# A nanobody against a Bacillales nuclear transport factor 2 family protein

A phenylalanine on one of the target's helices stood out at this site, with three hydrophobic side chains from the starting nanobody gathered around its ring. The target was a nuclear transport factor 2 family protein from Bacillales. All structures and binding effects described here came from computed models of the complex, and none was measured.

Target sequence: MENITDSFHWSIIGKKSIQGKEKFVENLKQMKNSKVTELNIRNIITHGNTGSVNGTIILGNKKSYAFCDVYNFTSASKKSKIKELTSYVIEIS

Starting nanobody: QVQLQESGGGLVQPGGSLRLSCAASGSISSQPILGWYRQPPGKQREWVATIFGKTQTFYADSVKGRFAISRDNAKNTVYLQMNDLKPEDTAVYYCNAHFGMGLSWGQGTQVTVSS

Folding the sequences together gives this model.
Amino acid sequence: MENITDSFHWSIIGKKSIQGKEKFVENLKQMKNSKVTELNIRNIITHGNTGSVNGTIILGNKKSYAFCDVYNFTSASKKSKIKELTSYVIEIS
Amino acid sequence: QVQLQESGGGLVQPGGSLRLSCAASGSISSQPILGWYRQPPGKQREWVATIFGKTQTFYADSVKGRFAISRDNAKNTVYLQMNDLKPEDTAVYYCNAHFGMGLSWGQGTQVTVSS
Repeated sequence: MENITDSFHWSIIGKKSIQGKEKFVENLKQMKNSKVTELNIRNIITHGNTGSVNGTIILGNKKSYAFCDVYNFTSASKKSKIKELTSYVIEIS
Repeated sequence: QVQLQESGGGLVQPGGSLRLSCAASGSISSQPILGWYRQPPGKQREWVATIFGKTQTFYADSVKGRFAISRDNAKNTVYLQMNDLKPEDTAVYYCNAHFGMGLSWGQGTQVTVSS
């Protein structure tokens, strides 16, 4: 059984959209060269079927980004799966 | 600041097993996407396994059925159980956490599979 629903959607607002398991795995393979050197989590918020984490990341070239990831689950049950991930990423330096 | 630190690597014979651990400095329960990548000698880093949420797992074809990723949020730790190890599994293994469009990496732990 697949652990992500067939309807899983990851939206990186203003940049790209990833639909379904196959595209998600392809994106994981592409991330092999990530240059993140620092991560600062500011807030973690959960309520019902929704979670959110925001903070900042710093890349090896010293550029920094503010991010906010919003997670939606299919239900509150123990069978709950992540339905949707929305990422807001904004360069701040 | 979240930092990741791998441990549990070492030298093992073909067919053997190892369990890698990755300790996080922050709450790992807030990290919905965690994973492992590896860099074989002279090759590019390649994806190995990802855990999405608490129980949703994905594996590269080369390790499927032999490796198992898991997490223990109470201990702020991610694990990679590696069974039936082969010489081609020799690599530096990195754990990661996904945030926005980036991955935060640990320092890596060496796994060597040699007779």

Numbering ran sequentially along each chain, with no antibody scheme. Every replacement was in the binder, and each variant was compared with the parent sequence, meaning the best design up to that point.

## CDR3 and the residues around target Phe24

The first variant, p.Gly100Ala, added a methyl group in CDR3, where the glycine backbone hydrogen-bonded to target Asp69. The prediction was a loss in affinity. The variant could not be placed reliably, so crowding near that bond was only a possible explanation.

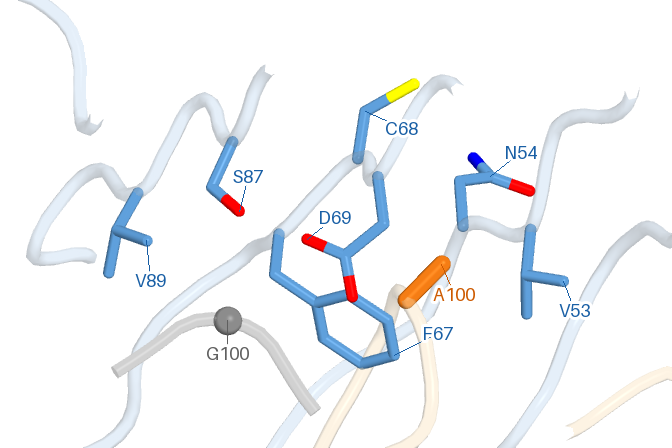
The p.Gly100Ala variant on the parent's pose, with the old residue gray, the new one orange, and target residues including Phe67 and Asp69 blue. In every panel, a dashed line is a polar contact in that particular model; the text follows the consensus of the predictions, so the two can differ.

In p.Ile33Ala/p.Thr57Val/p.Phe58Val/p.Ser104Glu, two of the original residues, Ile33 and Phe58, had rested against target Phe24, with Phe58 also reaching target Ile4. Thr57 had no consistent partner, and Ser104 only grazed target Val36 and Leu39. Versus the parent sequence, this was predicted to be a much weaker binder. No dependable pose emerged, though shrinking two side chains around the same ring plausibly cost hydrophobic packing.

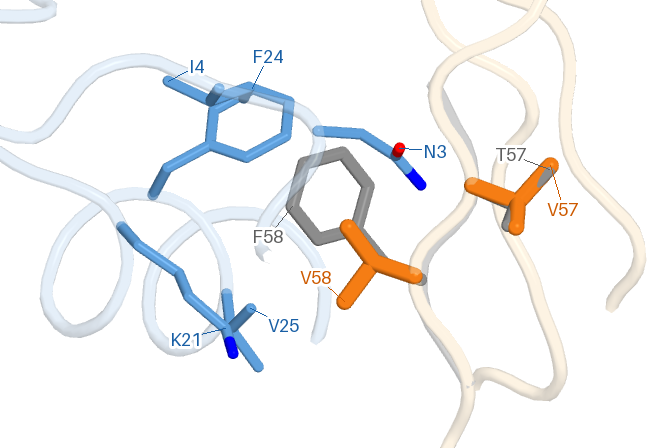
The p.Phe58Val and p.Thr57Val replacements on the parent's pose, near target Ile4, Lys21 and Phe24.

The variant p.Ile33Trp/p.Gln56Thr/p.Thr57Gln/p.Phe99Tyr changed Ile33 and Thr57 again. It also removed Gln56, which hydrogen-bonded to the target backbone at Asn3 and Ile82, and Phe99, which lay against target Leu39, Ile41 and Phe67. These replacements left the binder far weaker in the model, with no clear placement. Added bulk or lost hydrogen bonds could each have contributed.

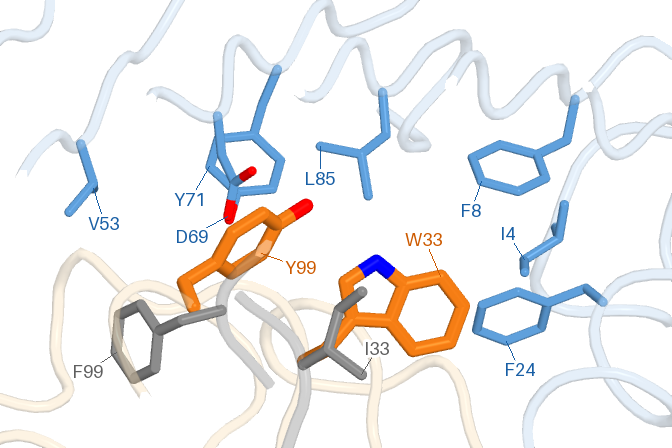
The p.Phe99Tyr and p.Ile33Trp replacements on the parent's pose, with target Phe24, Asp69 and Tyr71.

With p.Gly100Val, a branched side chain took the place of the glycine bonded to target Asp69. Affinity was expected to fall steeply. The pose was unresolved, but a larger penalty for valine than for alanine suggested little room, or a backbone shape that suited glycine, in this parent.

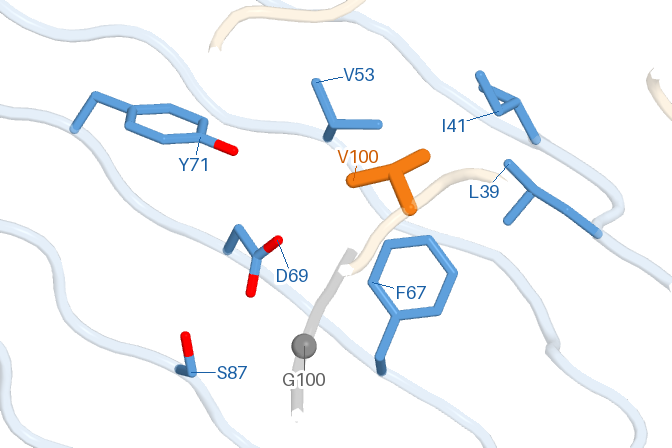
The p.Gly100Val variant on the parent's pose, among target Phe67, Asp69 and Tyr71.

The replacement p.Leu103Ile altered a CDR3 residue that touched target Met31 and Ser34 and hydrogen-bonded to the latter through its backbone. The computed result was a loss in affinity, without a trustworthy pose. Isoleucine branches closer to the main chain than leucine, which may have disturbed the loop.

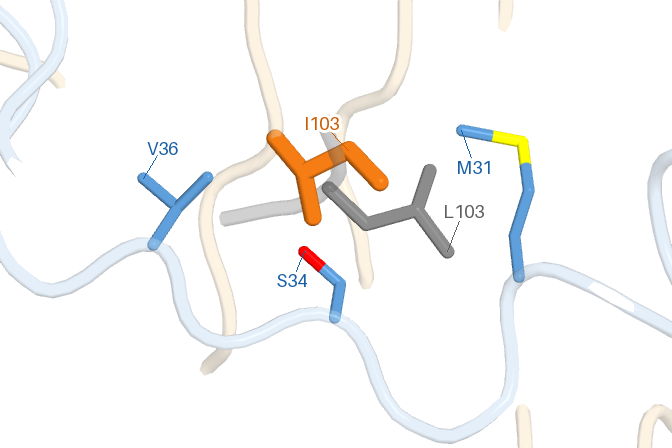
The p.Leu103Ile variant on the parent's pose, beside target Met31, Ser34 and Val36.

In p.Ser30Asp/p.Thr55Leu/p.Phe99Pro/p.Gly100Asp, the CDR3 pair facing target Phe67 and Asp69 changed together with Ser30, which touched target Ile44, and Thr55, which brushed target Asn3. This was modelled as much the weaker binder, and it found no convincing position. Proline may have distorted CDR3, while an aspartate at 100 risked repulsion from target Asp69.

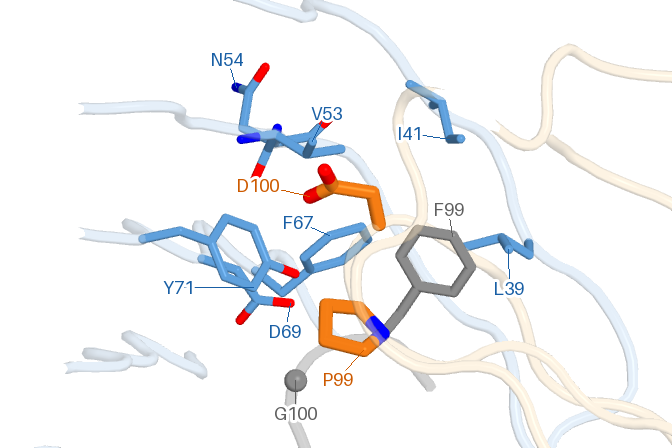
The p.Phe99Pro and p.Gly100Asp replacements on the parent's pose, with target Leu39, Phe67 and Asp69.

The variant p.Ser30Ala/p.Pro32Ile/p.Thr55Trp/p.Phe99Asn revisited three of those positions and also replaced Pro32, a CDR1 residue lying against target Tyr71. It left the nanobody a far weaker predicted binder. Its placement was uncertain. A polar asparagine seemed a poor match for the hydrophobic strand residues around binder Phe99, although its effect was not isolated.

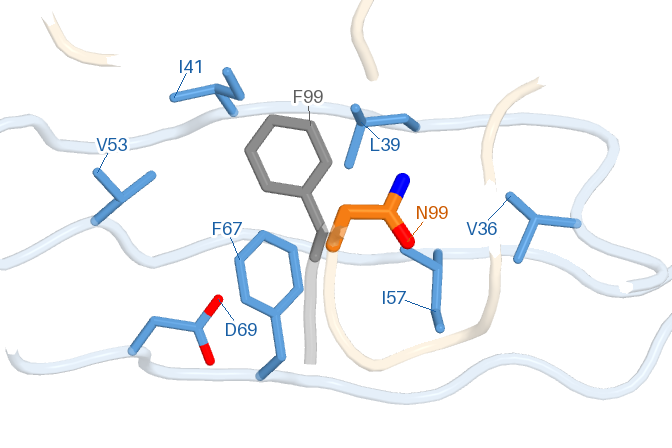
The p.Phe99Asn replacement on the parent's pose, facing target Leu39, Ile41 and Phe67.

## Target Trp10 and the surrounding surface

Next came p.Phe52Leu/p.His98Trp/p.Gly100Ala/p.Leu103Ala. In CDR2, Phe52 had contacted target Ile4, Phe8, Phe24 and Ile82. In CDR3, His98 had touched target Trp10 and Met31, Gly100 had bonded to target Asp69, and Leu103 had leaned on target Met31 and Ser34. With these replacements, predicted affinity rose sharply, and the variant became the parent sequence.

The nanobody shifted on the target. Trp98 kept the histidine's partners and added target Ile18, Phe24, Asn27 and Leu28. Ala103 made main-chain hydrogen bonds with target Ser34 and Val36, Ala100 met target Ile12, and Leu52 kept the phenylalanine's partners except Ile4. Elsewhere, binder Ile33 gained target Trp10, while binder Val2 lost its backbone bond to target Leu39.

The broad indole filling a mostly hydrophobic space was an attractive explanation, but no single replacement could be credited. Notably, p.Gly100Ala had been unfavorable alone, so either the new pose accommodated it or the other changes outweighed its cost.

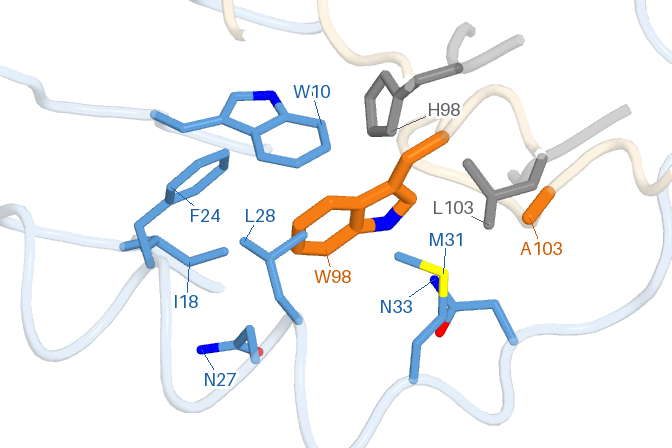
The p.His98Trp and p.Leu103Ala replacements, with target Trp10, Ile18, Phe24, Leu28 and Met31.

On this parent, p.Ile33Leu reshaped the CDR1 side chain touching target Trp10 and Phe24. The model returned a loss in affinity. Leucine kept both partners, but binder Trp98 no longer reached target Ile18, hinting that a change of shape at 33 could unsettle nearby packing.

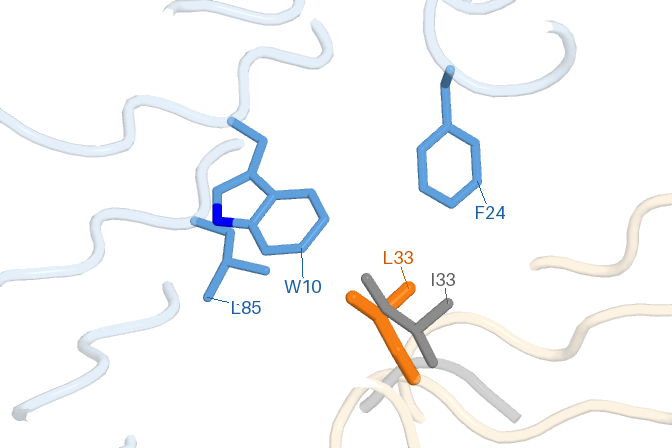
The p.Ile33Leu replacement beside target Trp10, Phe24 and Leu85.

In p.Ser30Trp/p.Gln31Val/p.Leu52Phe/p.Ala103Gln, the outgoing Ser30 had touched target Ile44 and Val53, and Gln31 had skimmed target Leu39. Leu52 had sat among target Phe8, Phe24 and Ile82, and Ala103 had paired with the target backbone. Against the parent sequence, this was predicted to be the weaker binder.

Several contacts were nevertheless added: Trp30 made a backbone hydrogen bond to target Tyr71, Phe52 reached target Leu85, and Gln103 bonded to the backbone of target Lys32. Meanwhile, binder Thr55 lost target Lys79 and Ser80, and Trp98 again lost target Ile18. Those losses may have mattered more, but the contacts did not settle the question.

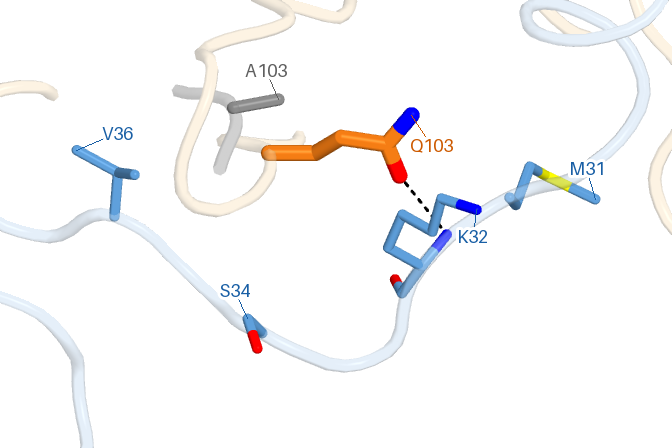
The p.Ala103Gln replacement with target Met31, Lys32, Ser34 and Val36.

The replacement p.Ala100Tyr put an aromatic ring where a methyl group had touched target Ile12. It left the binder much weaker by prediction. Tyrosine contacted target Trp10, Ile12, Ser87 and Val89 and hydrogen-bonded to target Asp69 and Lys32. However, the nanobody moved, separating its Ser30 from target Ile44 and Val53 and its Thr50 from target Phe24. The ring apparently found room at the expense of the wider fit.

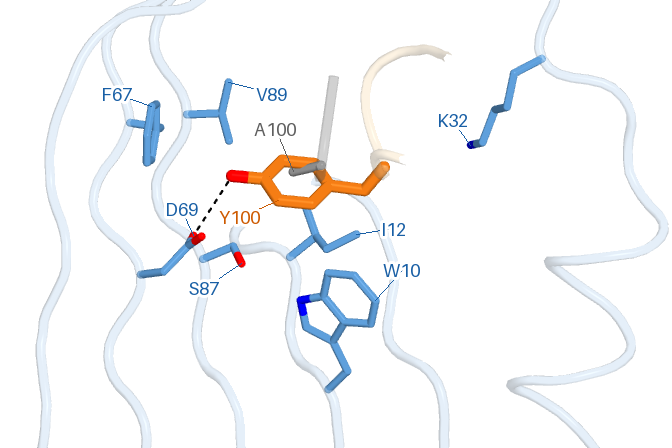
The p.Ala100Tyr replacement among target Trp10, Ile12, Asp69 and Val89.

## CDR2 and the patch at target Phe8

The variant p.Ser30Lys/p.Ile33Val/p.Leu52Gly/p.Phe58Tyr changed the serine beside target Ile44 and three residues that all touched target Phe24. With this set, affinity was expected to drop a long way. No reliable complex was obtained, though losing the whole side chain at 52 was a reasonable suspect.

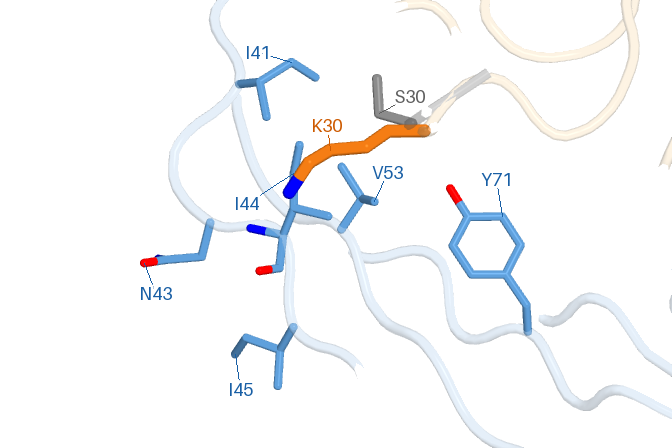
The p.Ser30Lys replacement on the parent's pose, near target Ile44, Val53 and Tyr71.

On its own, p.Leu52Ala shortened the side chain nestled against target Phe8, Phe24 and Ile82. The prediction was a large loss in affinity. Alanine made only glancing contact with target Phe24 and the target's N-terminal residues. Binder Thr55 and Gln56 gained hydrogen bonds to target Asn3, while binder Ser30 and Thr50 lost packing. The patch seemed to need a substantial hydrophobic side chain, for which extra polar contacts were no substitute.

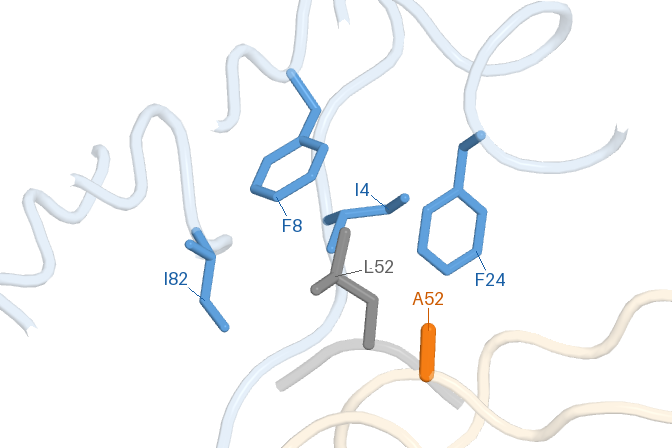
The p.Leu52Ala replacement facing target Ile4, Phe8, Phe24 and Ile82.

## The target edge from Val36 to Ile44

At the end of CDR3, p.Ser104Leu replaced a serine that scarcely reached target Val36. Versus the parent sequence, the variant was modelled as the stronger binder, and it was carried forward as the new parent. Leucine settled against that valine, and binder Val2 recovered its backbone bond to target Leu39, although binder Phe99 lost touch with target Val36. The longer nonpolar side chain probably covered surface that serine had left exposed.

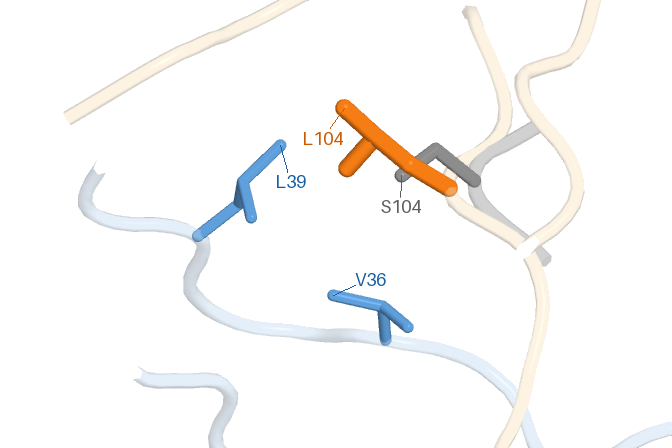
The p.Ser104Leu replacement beside target Val36 and Leu39.

In CDR1, p.Ser30Thr added a methyl group to the serine touching target Ile44. This left an about equally good predicted binder, and the parent sequence was kept. Threonine held the same contact, and binder Trp98 picked up target Asn33 without evident benefit. The methyl group appeared to be tolerated but to add little.

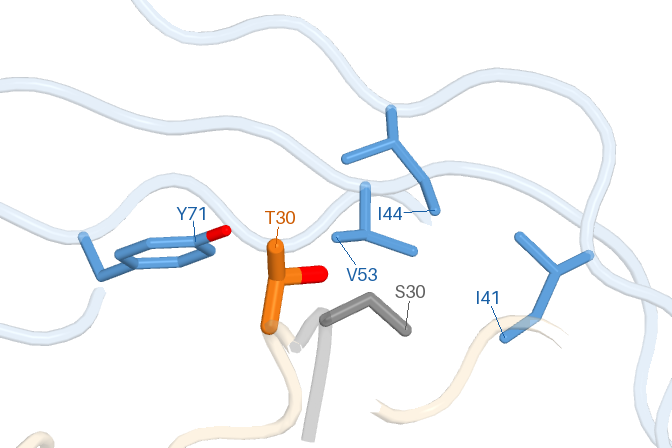
The p.Ser30Thr replacement near target Ile41, Ile44, Val53 and Tyr71.

## The aromatic cluster and the CDR3 backbone

With p.Ile33Phe, a ring replaced the branched side chain lying against target Trp10, Phe24 and Leu85. Computed affinity fell. Phenylalanine retained those partners and added target Phe8, but binder Leu52 lost target Phe24 and binder Phe58 lost target Val25. As with leucine here, the cost seemed to fall on neighboring contacts.

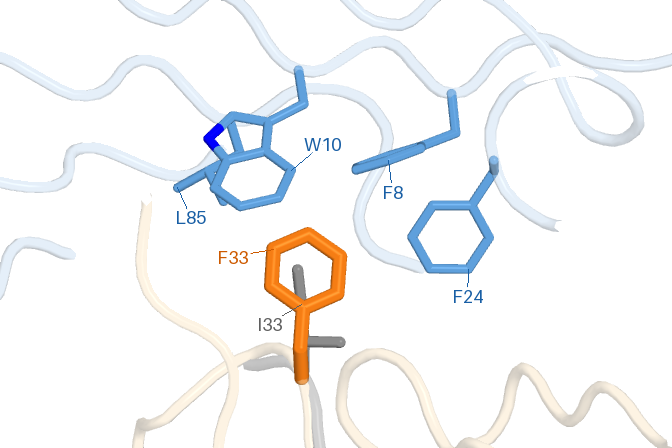
The p.Ile33Phe replacement among target Phe8, Trp10, Phe24 and Leu85.

The variant p.Pro32Lys/p.Ile33Asn/p.Ala103Val/p.Leu104Ser changed two CDR1 residues that shared target Leu85 and two CDR3 residues that met target Val36. The predicted loss in affinity was large. The nanobody changed position, none of the new residues held a consistent contact, and binder Val2 came away from target Leu39. Polar groups facing the hydrophobic cluster probably contributed, as did giving up Leu104.

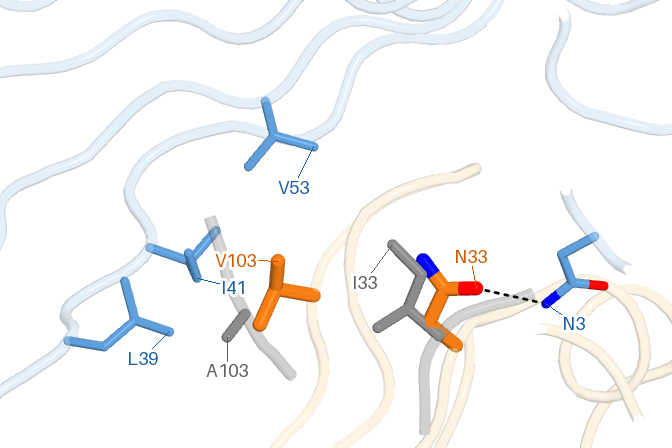
The p.Ala103Val and p.Ile33Asn replacements, with the parent laid onto the variant's pose and target Asn3, Leu39, Ile41 and Val53 drawn.

In p.Leu52His/p.Phe99Leu/p.Gly102Ser/p.Ala103Arg, the outgoing Leu52 had occupied the patch at target Phe8, and Phe99 had touched target Leu39 and Ile57. Gly102 had brushed target Ser34 and Val36, with which Ala103 formed backbone bonds. Compared with the parent sequence, this was predicted to bind far more weakly. With no credible pose, the cause stayed open, though a polar histidine in the hydrophobic patch and a bulky arginine at 103 were both candidates.

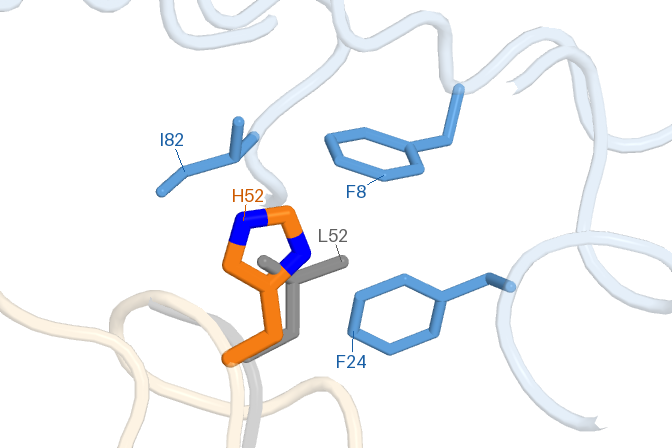
The p.Leu52His replacement on the parent's pose, with target Phe8, Phe24 and Ile82.

## The interface as a whole

The best design was p.Phe52Leu/p.His98Trp/p.Gly100Ala/p.Leu103Ala/p.Ser104Leu. It was predicted to bind far better than the starting nanobody, and its interface was modelled with confidence.

Final sequence: QVQLQESGGGLVQPGGSLRLSCAASGSISSQPILGWYRQPPGKQREWVATILGKTQTFYADSVKGRFAISRDNAKNTVYLQMNDLKPEDTAVYYCNAWFAMGALWGQGTQVTVSS

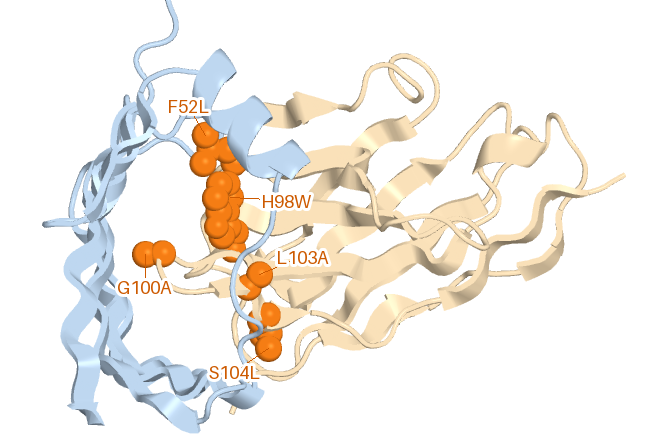
The whole final complex, with the target pale blue, the binder pale orange, and side chains that differ from the start as orange spheres.

The predictions favored a closely fitted hydrophobic surface around target Phe24 and Trp10, supplied by binder Ile33, Thr50, Leu52, Phe58 and Trp98. Isoleucine at 33 was preferred to both leucine and phenylalanine, and position 52 needed more bulk than alanine. Tryptophan at 98 spanned target Trp10 and the helix, although its contribution was never tested alone.

Along the rest of CDR3, the favored design kept Phe99 against the target strands, had small residues at 100 and 103, and laid Leu104 on target Val36. Hydrogen bonds to the target backbone from binder Val2, Tyr37, Lys54 through Gln56, and Ala103 bordered this packing, and position 30 accepted serine or threonine.

The models disfavored large or branched residues at 100, as well as combinations that put polar groups at 33, 52 or 99. They also argued against judging a side chain by its own contacts, since several replacements gained partners while neighboring residues lost theirs and predicted affinity fell.